# Substitutions in a minibinder against a Thioalkalivibrio STAS domain protein

The starting design was a 71-residue minibinder that lay against a STAS domain-containing protein from Thioalkalivibrio, mainly through its third and fourth helices. Structures and effects on binding all came from a prediction model and are plausible estimates, not measurements.

Target: MNTNEQPAIELPERLRIDAVETLTETARQPLDQGQPLRLDGDSVRDTDTAGLQLLAMLRREADRRGQPMTLDPVSPALESGLQRLGLEGHVQDSANPQGS

Starting design: MSEIERLRERLKRAVPEAAELIDEMDDEDIRLVYEIAERQAEERNIGLRSALRNMHILLLLWWDLRRRARQ

Predicted complex (target, then binder):
């Protein structure tokens, strides 16, 4: 049984279109390995729609695979961006139960 | 044609290079894309078509991620 605490993927200070390719590649590893997708948003100070969309996309993909995703902590800038786009429920909300 | 099917076809016209992903997206994925695009259009004062088009890089990255997924 693979029980591990993969290190969180640290979201960059500028969570914008320029970062999405690298973040997607980094997220691919835990997704391909069937691991929880752990995102650390503490450093985020600047966002655009593409960066925020990436987070929602990753949540949908993790859900599709039955893998947990967390986004913790969430910086004020990241929280504000998620609220503006109405994405809080798509990214942070744990309304989706964890599969057994 | 249902509303979701109409939205899916509209998205494929705006981002034809991501058509394979768009065909595989479930209804909730399609709704999510439009929710984001509508908010972007409002926030940036641009048309919905432009907002959908702006998602092309993300949709291609999403397809690449999904294609390499293990079942």
């Amino acid at each position: 049984m693979n029980t591990n605490e993969q290190p969180a993927i640290e979201l960059p200070e500028r969570l914008r279109i320029d970062a999405v390719e690298t973040l997607t590649e980094t997220a691919r590893q835990p997704l391909d390995q069937g691991q929880p997708l752990r995102l650390d948003g503490d450093s985020v100070r600047d966002t655009d729609t593409a960066g925020l969309q990436l987070l929602a996309m990753l949540r949908r993909e993790a859900d599709r695979r039955g893998q947990p995703m967390t986004l913790d902590p969430v910086s004020p800038a990241l929280e504000s961006g998620l609220q503006r786009l109405g994405l809080e429920g798509h990214v942070q909300d744990s309304a989706n139960p964890q599969g057994s | 044609m249902s509303e979701i099917e109409r939205l899916r076809e509209r998205l494929k016209r705006a981002v034809p290079e991501a058509a394979e992903l768009i065909d595989e997206m479930d209804d909730e994925d399609i709704r999510l894309v439009y929710e984001i695009a509508e908010r972007q259009a409002e926030e940036r004062n641009i048309g919905l078509r432009s907002a959908l088009r702006n998602m092309h890089i993300l949709l291609l990255l999403w397809w690449d991620l999904r294609r390499r997924a293990r079942q």

Binder D26, E28 and D29 formed salt bridges with target R60, and helix 3 ran past target L87 and L85 to R84. Helix 4 set I57, L58, L61, W62 and L65 against the target's helices. Each candidate was built from and compared with the reference, the best design up to that point. Substitutions always refer to the binder.

## 1. E43→Q + L58→K

This candidate was a far poorer predicted binder than the reference. E43 in helix 3 had formed a salt bridge with target R84, while L58 in helix 4 had sat among target V20, A50, Q53 and L54. No reliable complex emerged. Losing the ion pair or placing a charge in that largely nonpolar pocket could have been responsible.

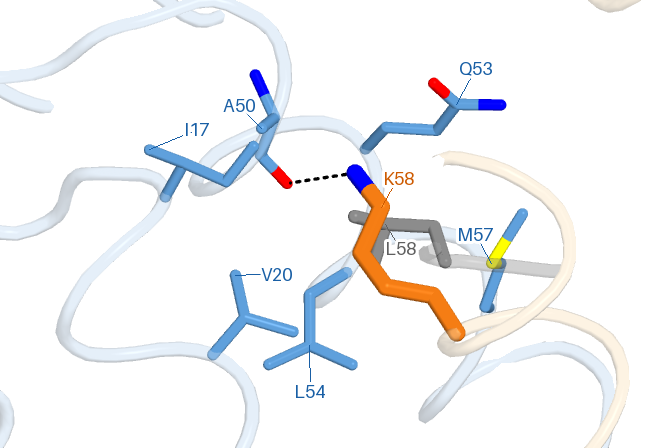
L58→K near target V20, A50, Q53 and L54, with the old side chain gray, the new one orange and target residues blue. In every panel, a dashed line is a polar contact in that particular model; the text counts only contacts that most of the models share.

## 2. M55→A + L58→I

By the score, this pair was far inferior. M55 in helix 4 had rested on target Q53, beside the pocket holding L58, and the candidate could not be placed with confidence. Alanine removed most of a side chain and isoleucine moved a branch point, but their effects could not be separated.

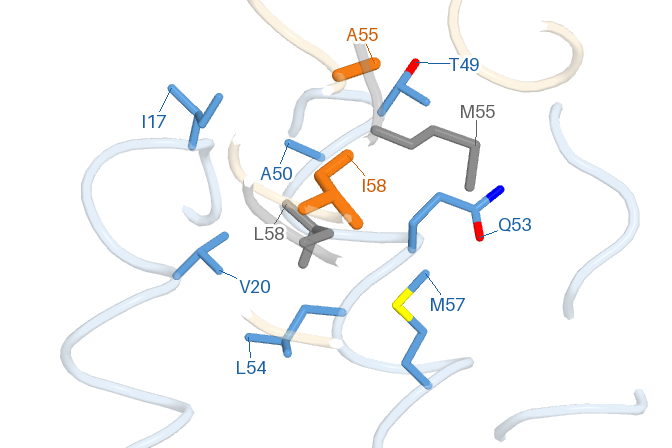
L58→I and M55→A beside target V20, A50, Q53 and L54.

## 3. I57→F + L61→D

A much poorer predicted binder resulted. In helix 4, I57 had touched target I17, and L61 had covered target V20 and E21. The new binding mode was uncertain. Aspartate would plausibly suit neither a valine nor an acidic neighbor, and phenylalanine may have been too bulky.

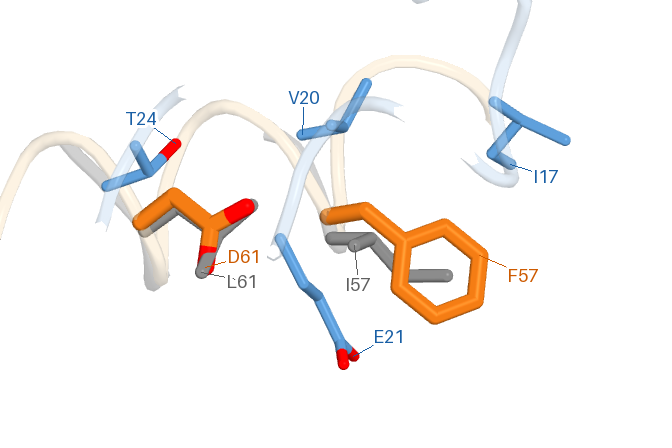
L61→D and I57→F with target I17, V20 and E21.

## 4. L32→Q + L65→E

Replacing these leucines made the design far inferior by the score. L32 in helix 3 had contacted target A56, R60 and H90. L65 in helix 4 had lain against target R28 and L31, with a backbone hydrogen bond to target R65. No dependable pose remained, perhaps because two separate patches lost nonpolar cover.

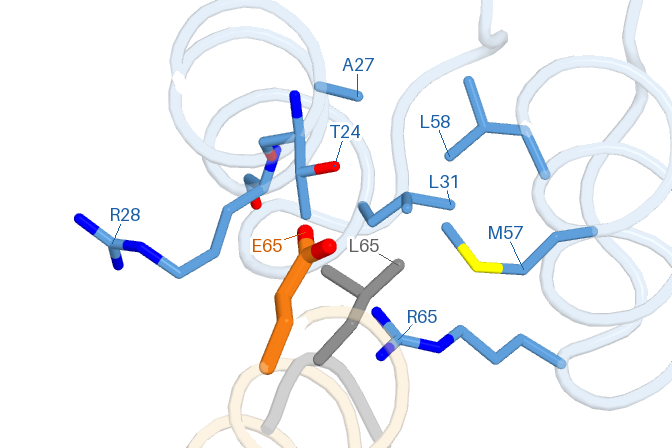
L65→E near target R28, L31 and R65, with the candidate overlaid on the reference pose.

## 5. L58→S + W62→Y

The candidate was a markedly poorer predicted binder. W62 in helix 4 had lain across target M57 and R60 and donated a hydrogen bond to target E61. The model found no convincing placement. Serine would leave the L58 pocket mostly empty, and tyrosine offers a smaller ring with a differently positioned donor.

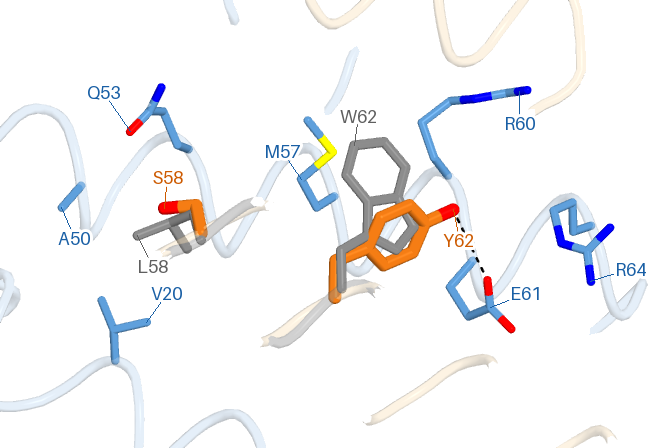
L58→S and W62→Y among target V20, A50, M57, R60 and E61.

## 6. R39→W + Q40→E

These helix 3 substitutions left the score essentially level. R39 had touched target L85 and hydrogen-bonded to the backbone of target R84, whereas tryptophan leaned on both residues. E40 met target T49 as glutamine had. Binder L32 lost target H90, and binder L58 lost target L54. The added ring contact may have offset the losses.

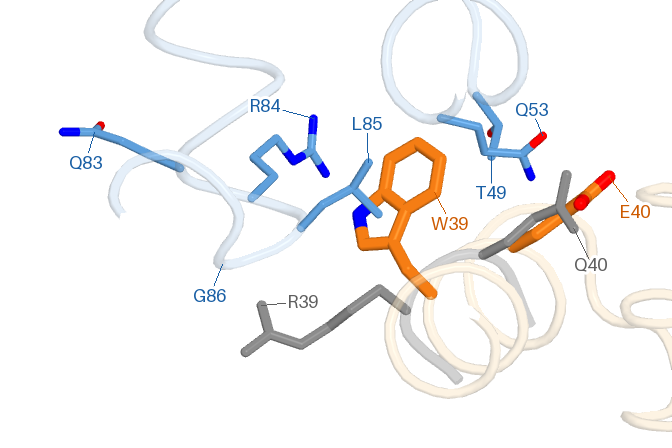
R39→W and Q40→E next to target T49, R84 and L85.

## 7. D26→W + R39→K

This combination proved far inferior by the score. Tryptophan at loop position 26 lay against target R60 and R64 but gave up the salt bridge to the former, and binder L32 also lost touch with target R60. K39 reproduced both of arginine's contacts, so suspicion fell mainly on the loop substitution.

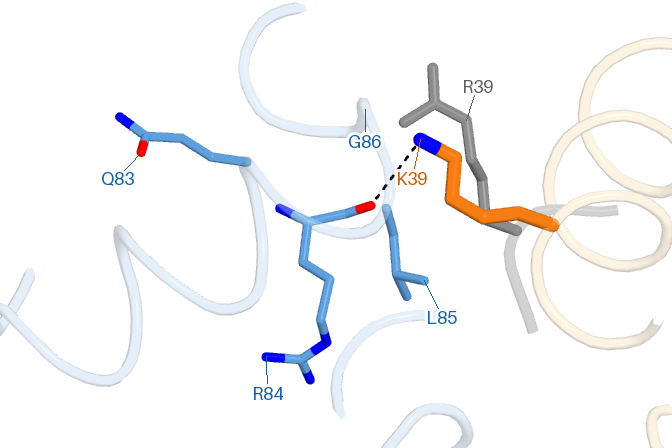
R39→K beside target R84 and L85.

## 8. E28→Q + R39→K

The candidate was a comparable predicted binder to the reference. In helix 3, Q28 replaced a salt bridge to target R60 with a hydrogen bond and packing. K39 kept target L85 but not the backbone bond to target R84. Its tolerance here further implicated D26→W in candidate 7, and the charge at position 28 seemed dispensable.

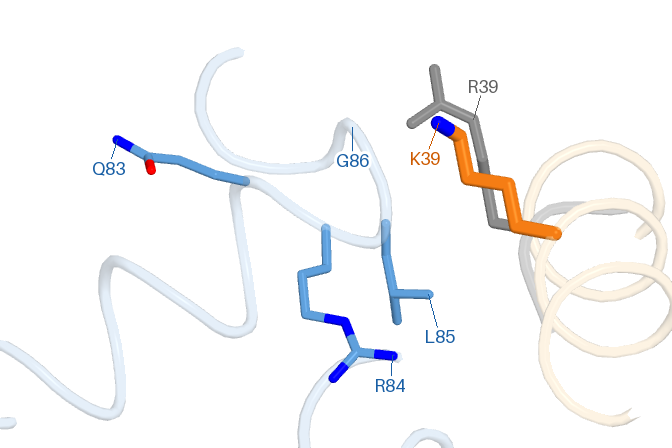
R39→K with target Q83, R84, L85 and G86.

## 9. R39→E + R66→E

The double charge reversal gave a far poorer predicted binder. R66 in helix 4 had paired with target E61 while lying against the like-charged target R64, and R39 had bonded to the backbone of target R84. No trustworthy pose was obtained. Glutamate could replace neither bond and may have repelled target E61.

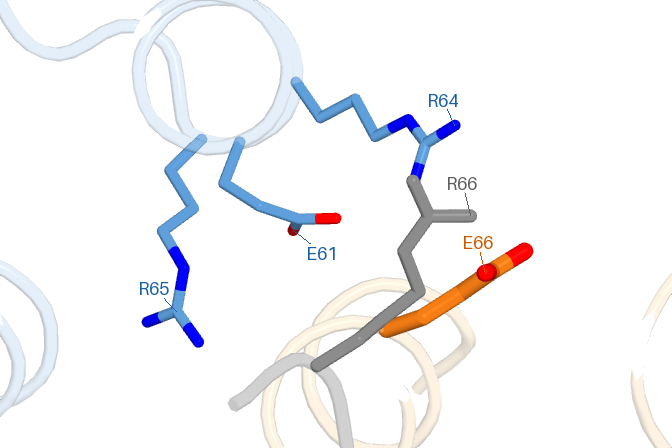
R66→E near target E61, R64 and R65.

## 10. Q40→L + L58→I

This candidate was superior by the score and became the reference. L40 retained the contact with target T49, and I58 added target M57 to leucine's partners. Binder N54 gained hydrogen bonds to target T49 and Q53, while binder R39 lost its backbone bond.

Closer nonpolar packing may explain the gain, although neither substitution was tested alone. Isoleucine evidently could fit at position 58, which pointed to M55→A as the likelier problem in candidate 2.

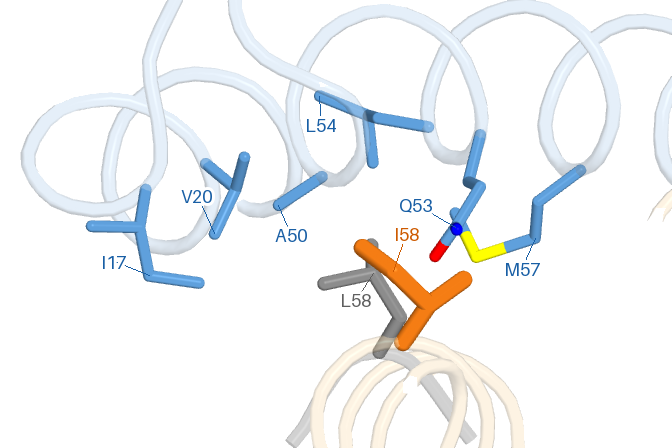
L58→I among target V20, A50, Q53, L54 and M57.

## 11. W62→Y + L65→A

Against the new reference, this was a much poorer predicted binder. W62 had engaged target M57, R60 and E61, and L65 had reached target T24, R28 and L31. The complex was no longer confidently modelled. Both substitutions shrank helix 4 side chains, probably leaving too little surface against the target.

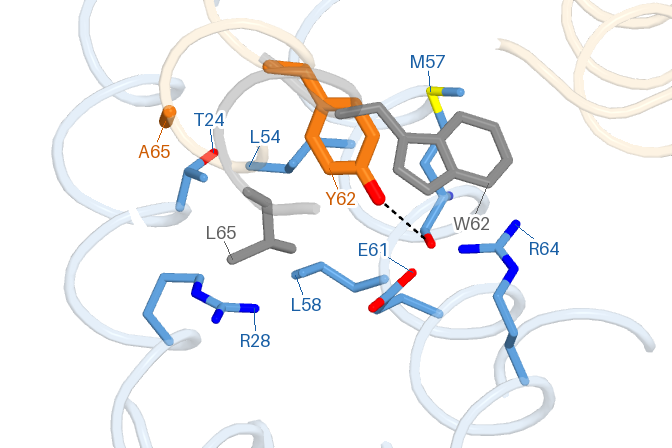
W62→Y and L65→A with target T24, R28, M57 and E61.

## 12. R39→Q + R66→F

The score placed this candidate far below the reference. In that reference, R39 touched only target L85, and R66 only target R64. No reliable arrangement was found, an outcome these modest contacts did not readily explain.

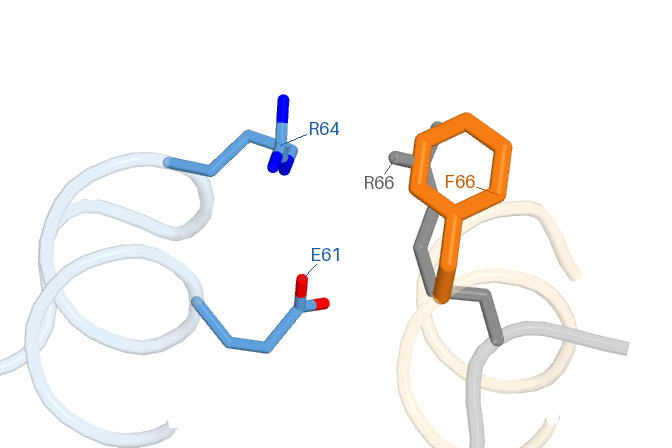
R66→F beside target E61 and R64.

## 13. E35→R + R70→Y

These substitutions gave a better predicted binder, which was carried forward as the reference. Neither E35 in helix 3 nor R70 in the terminal loop had held a consistent contact in the preceding reference. R35 only grazed target G86 and H90, Y70 found no stable partner, and binder N54 lost its bond to target T49. The contacts did not account for the improvement.

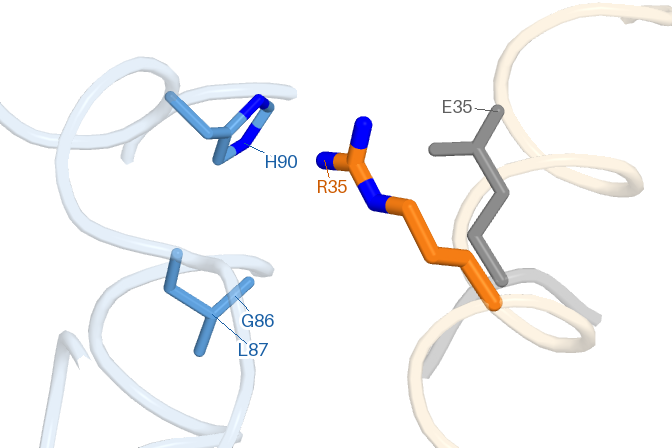
E35→R near target G86, L87 and H90.

## 14. D64→I + R66→Q

The candidate was greatly inferior by the score. In the reference, D64 in helix 4 formed a salt bridge with target R28 despite the nearby target E25, and R66 formed one with target E61. The pose became uncertain, possibly because neutral side chains removed both ion pairs at once.

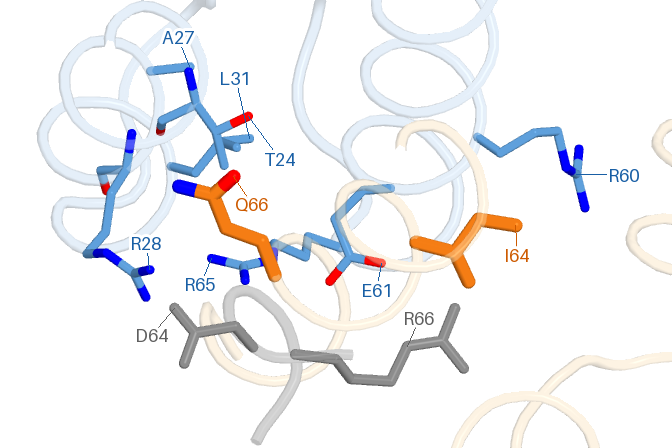
R66→Q and D64→I near target R28, E61 and R65, with the candidate overlaid on the reference pose.

## 15. D64→E + L65→F

A poorer predicted binder came from this pair. E64 kept the charge but had no lasting contact, forfeiting the bridge to target R28. F65 added target T24 and M57 to leucine's packing but lost the backbone bond to target R65. Binder D26 gained a bridge to target R64. The new contacts apparently did not make up for the lost ones.

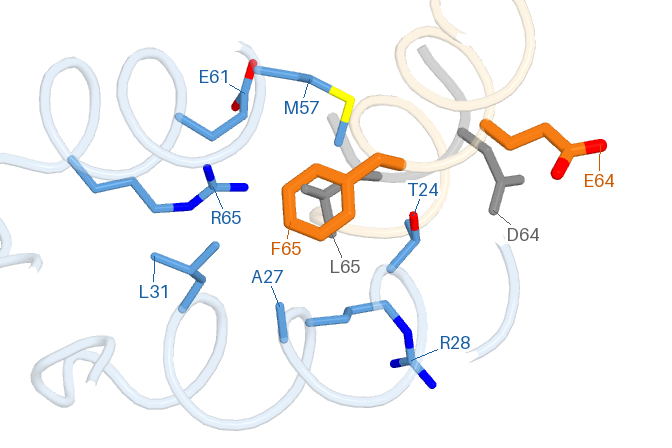
L65→F and D64→E with target T24, R28, L31, M57 and R65.

## 16. L40→V + R68→D

The score barely moved, and the reference was retained. In helix 4, D68 turned a like-charge encounter with target R28 into a salt bridge, while the shorter V40 only brushed target T49 and L85. Binder R44 gained a hydrogen bond to target T49 and binder R66 packed against target E61, but binder N54 lost its bond to target Q53. Gains and losses may have cancelled.

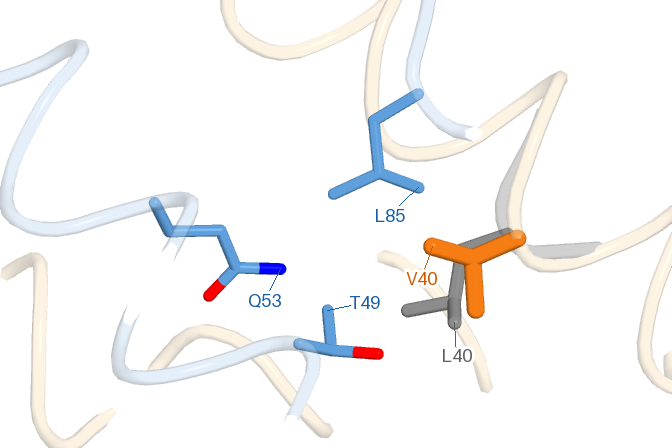
L40→V beside target T49, Q53 and L85.

## 17. R35→Q + R66→E

This candidate was a far poorer predicted binder. Q35 hydrogen-bonded to the backbone of target G86, which arginine had only grazed. E66 reversed the charge pattern, pairing with target R64 while sitting near the like-charged target E61. Binder N54 lost its bond to target Q53. Pairing with target E61 may be the more valuable option, though position 35 could have contributed.

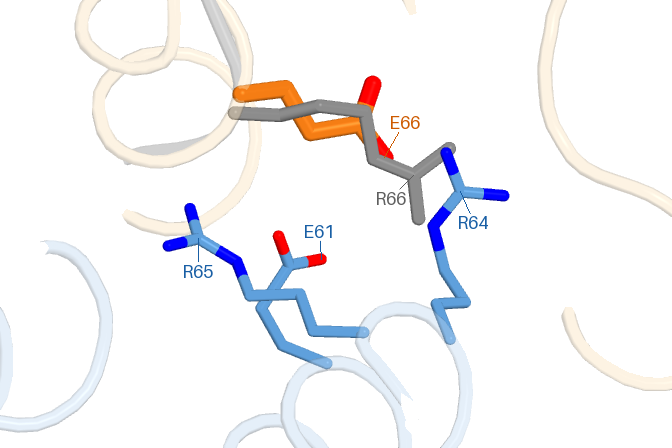
R66→E with target E61, R64 and R65.

## 18. M55→V + R67→V

The two valines were far inferior by the score. M55 had rested on target Q53, whereas R67 had no regular partner, and the candidate lacked a credible pose. Shortening M55 may have hurt, as suspected in candidate 2. Valine is also a weak helix former, so two copies could have unsettled helix 4.

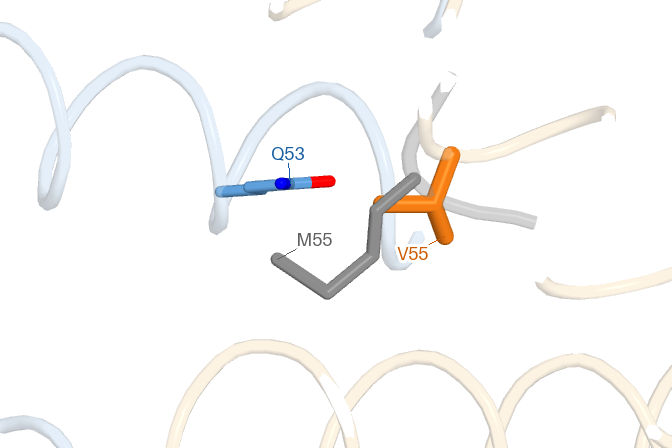
M55→V next to target Q53.

## The final design and what the predictions favor

Candidate 13 was the best overall, carrying E35→R + Q40→L + L58→I + R70→Y. It was a far better predicted binder than the start, with a confidently modelled interface.

Final design: MSEIERLRERLKRAVPEAAELIDEMDDEDIRLVYRIAERLAEERNIGLRSALRNMHIILLLWWDLRRRAYQ

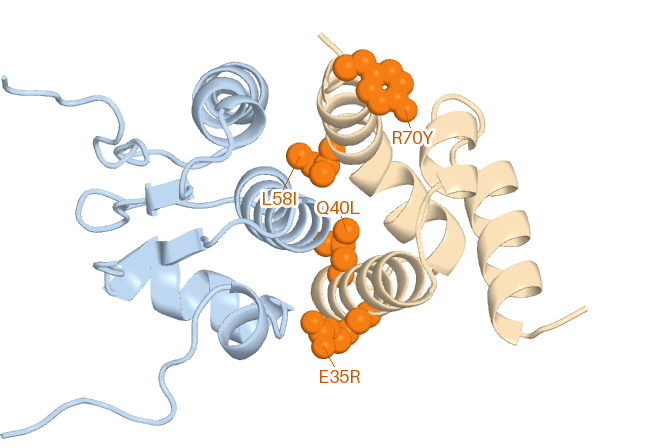
The whole final complex, with the target pale blue, the binder pale orange and side chains differing from the start as orange spheres.

Because substitutions came in pairs, preferences at single positions remain inferences. The predictions favored a nonpolar face on helix 4: isoleucine or leucine at 58 in the pocket around target V20, A50 and L54, tryptophan at 62 over target M57, and methionine at 55 against target Q53. I57, L61 and L65 extended this face, and L32 in helix 3 covered target A56.

Around that core, they favored binder D26 facing target R60, D64 facing target R28, R66 facing target E61 and probably E43 facing target R84. Binder positions 28, 39, 40 and 68 accepted some variation. The changes to avoid were shrinking the core side chains, making them polar or charged, and replacing R66, since every candidate that did so was a far poorer predicted binder.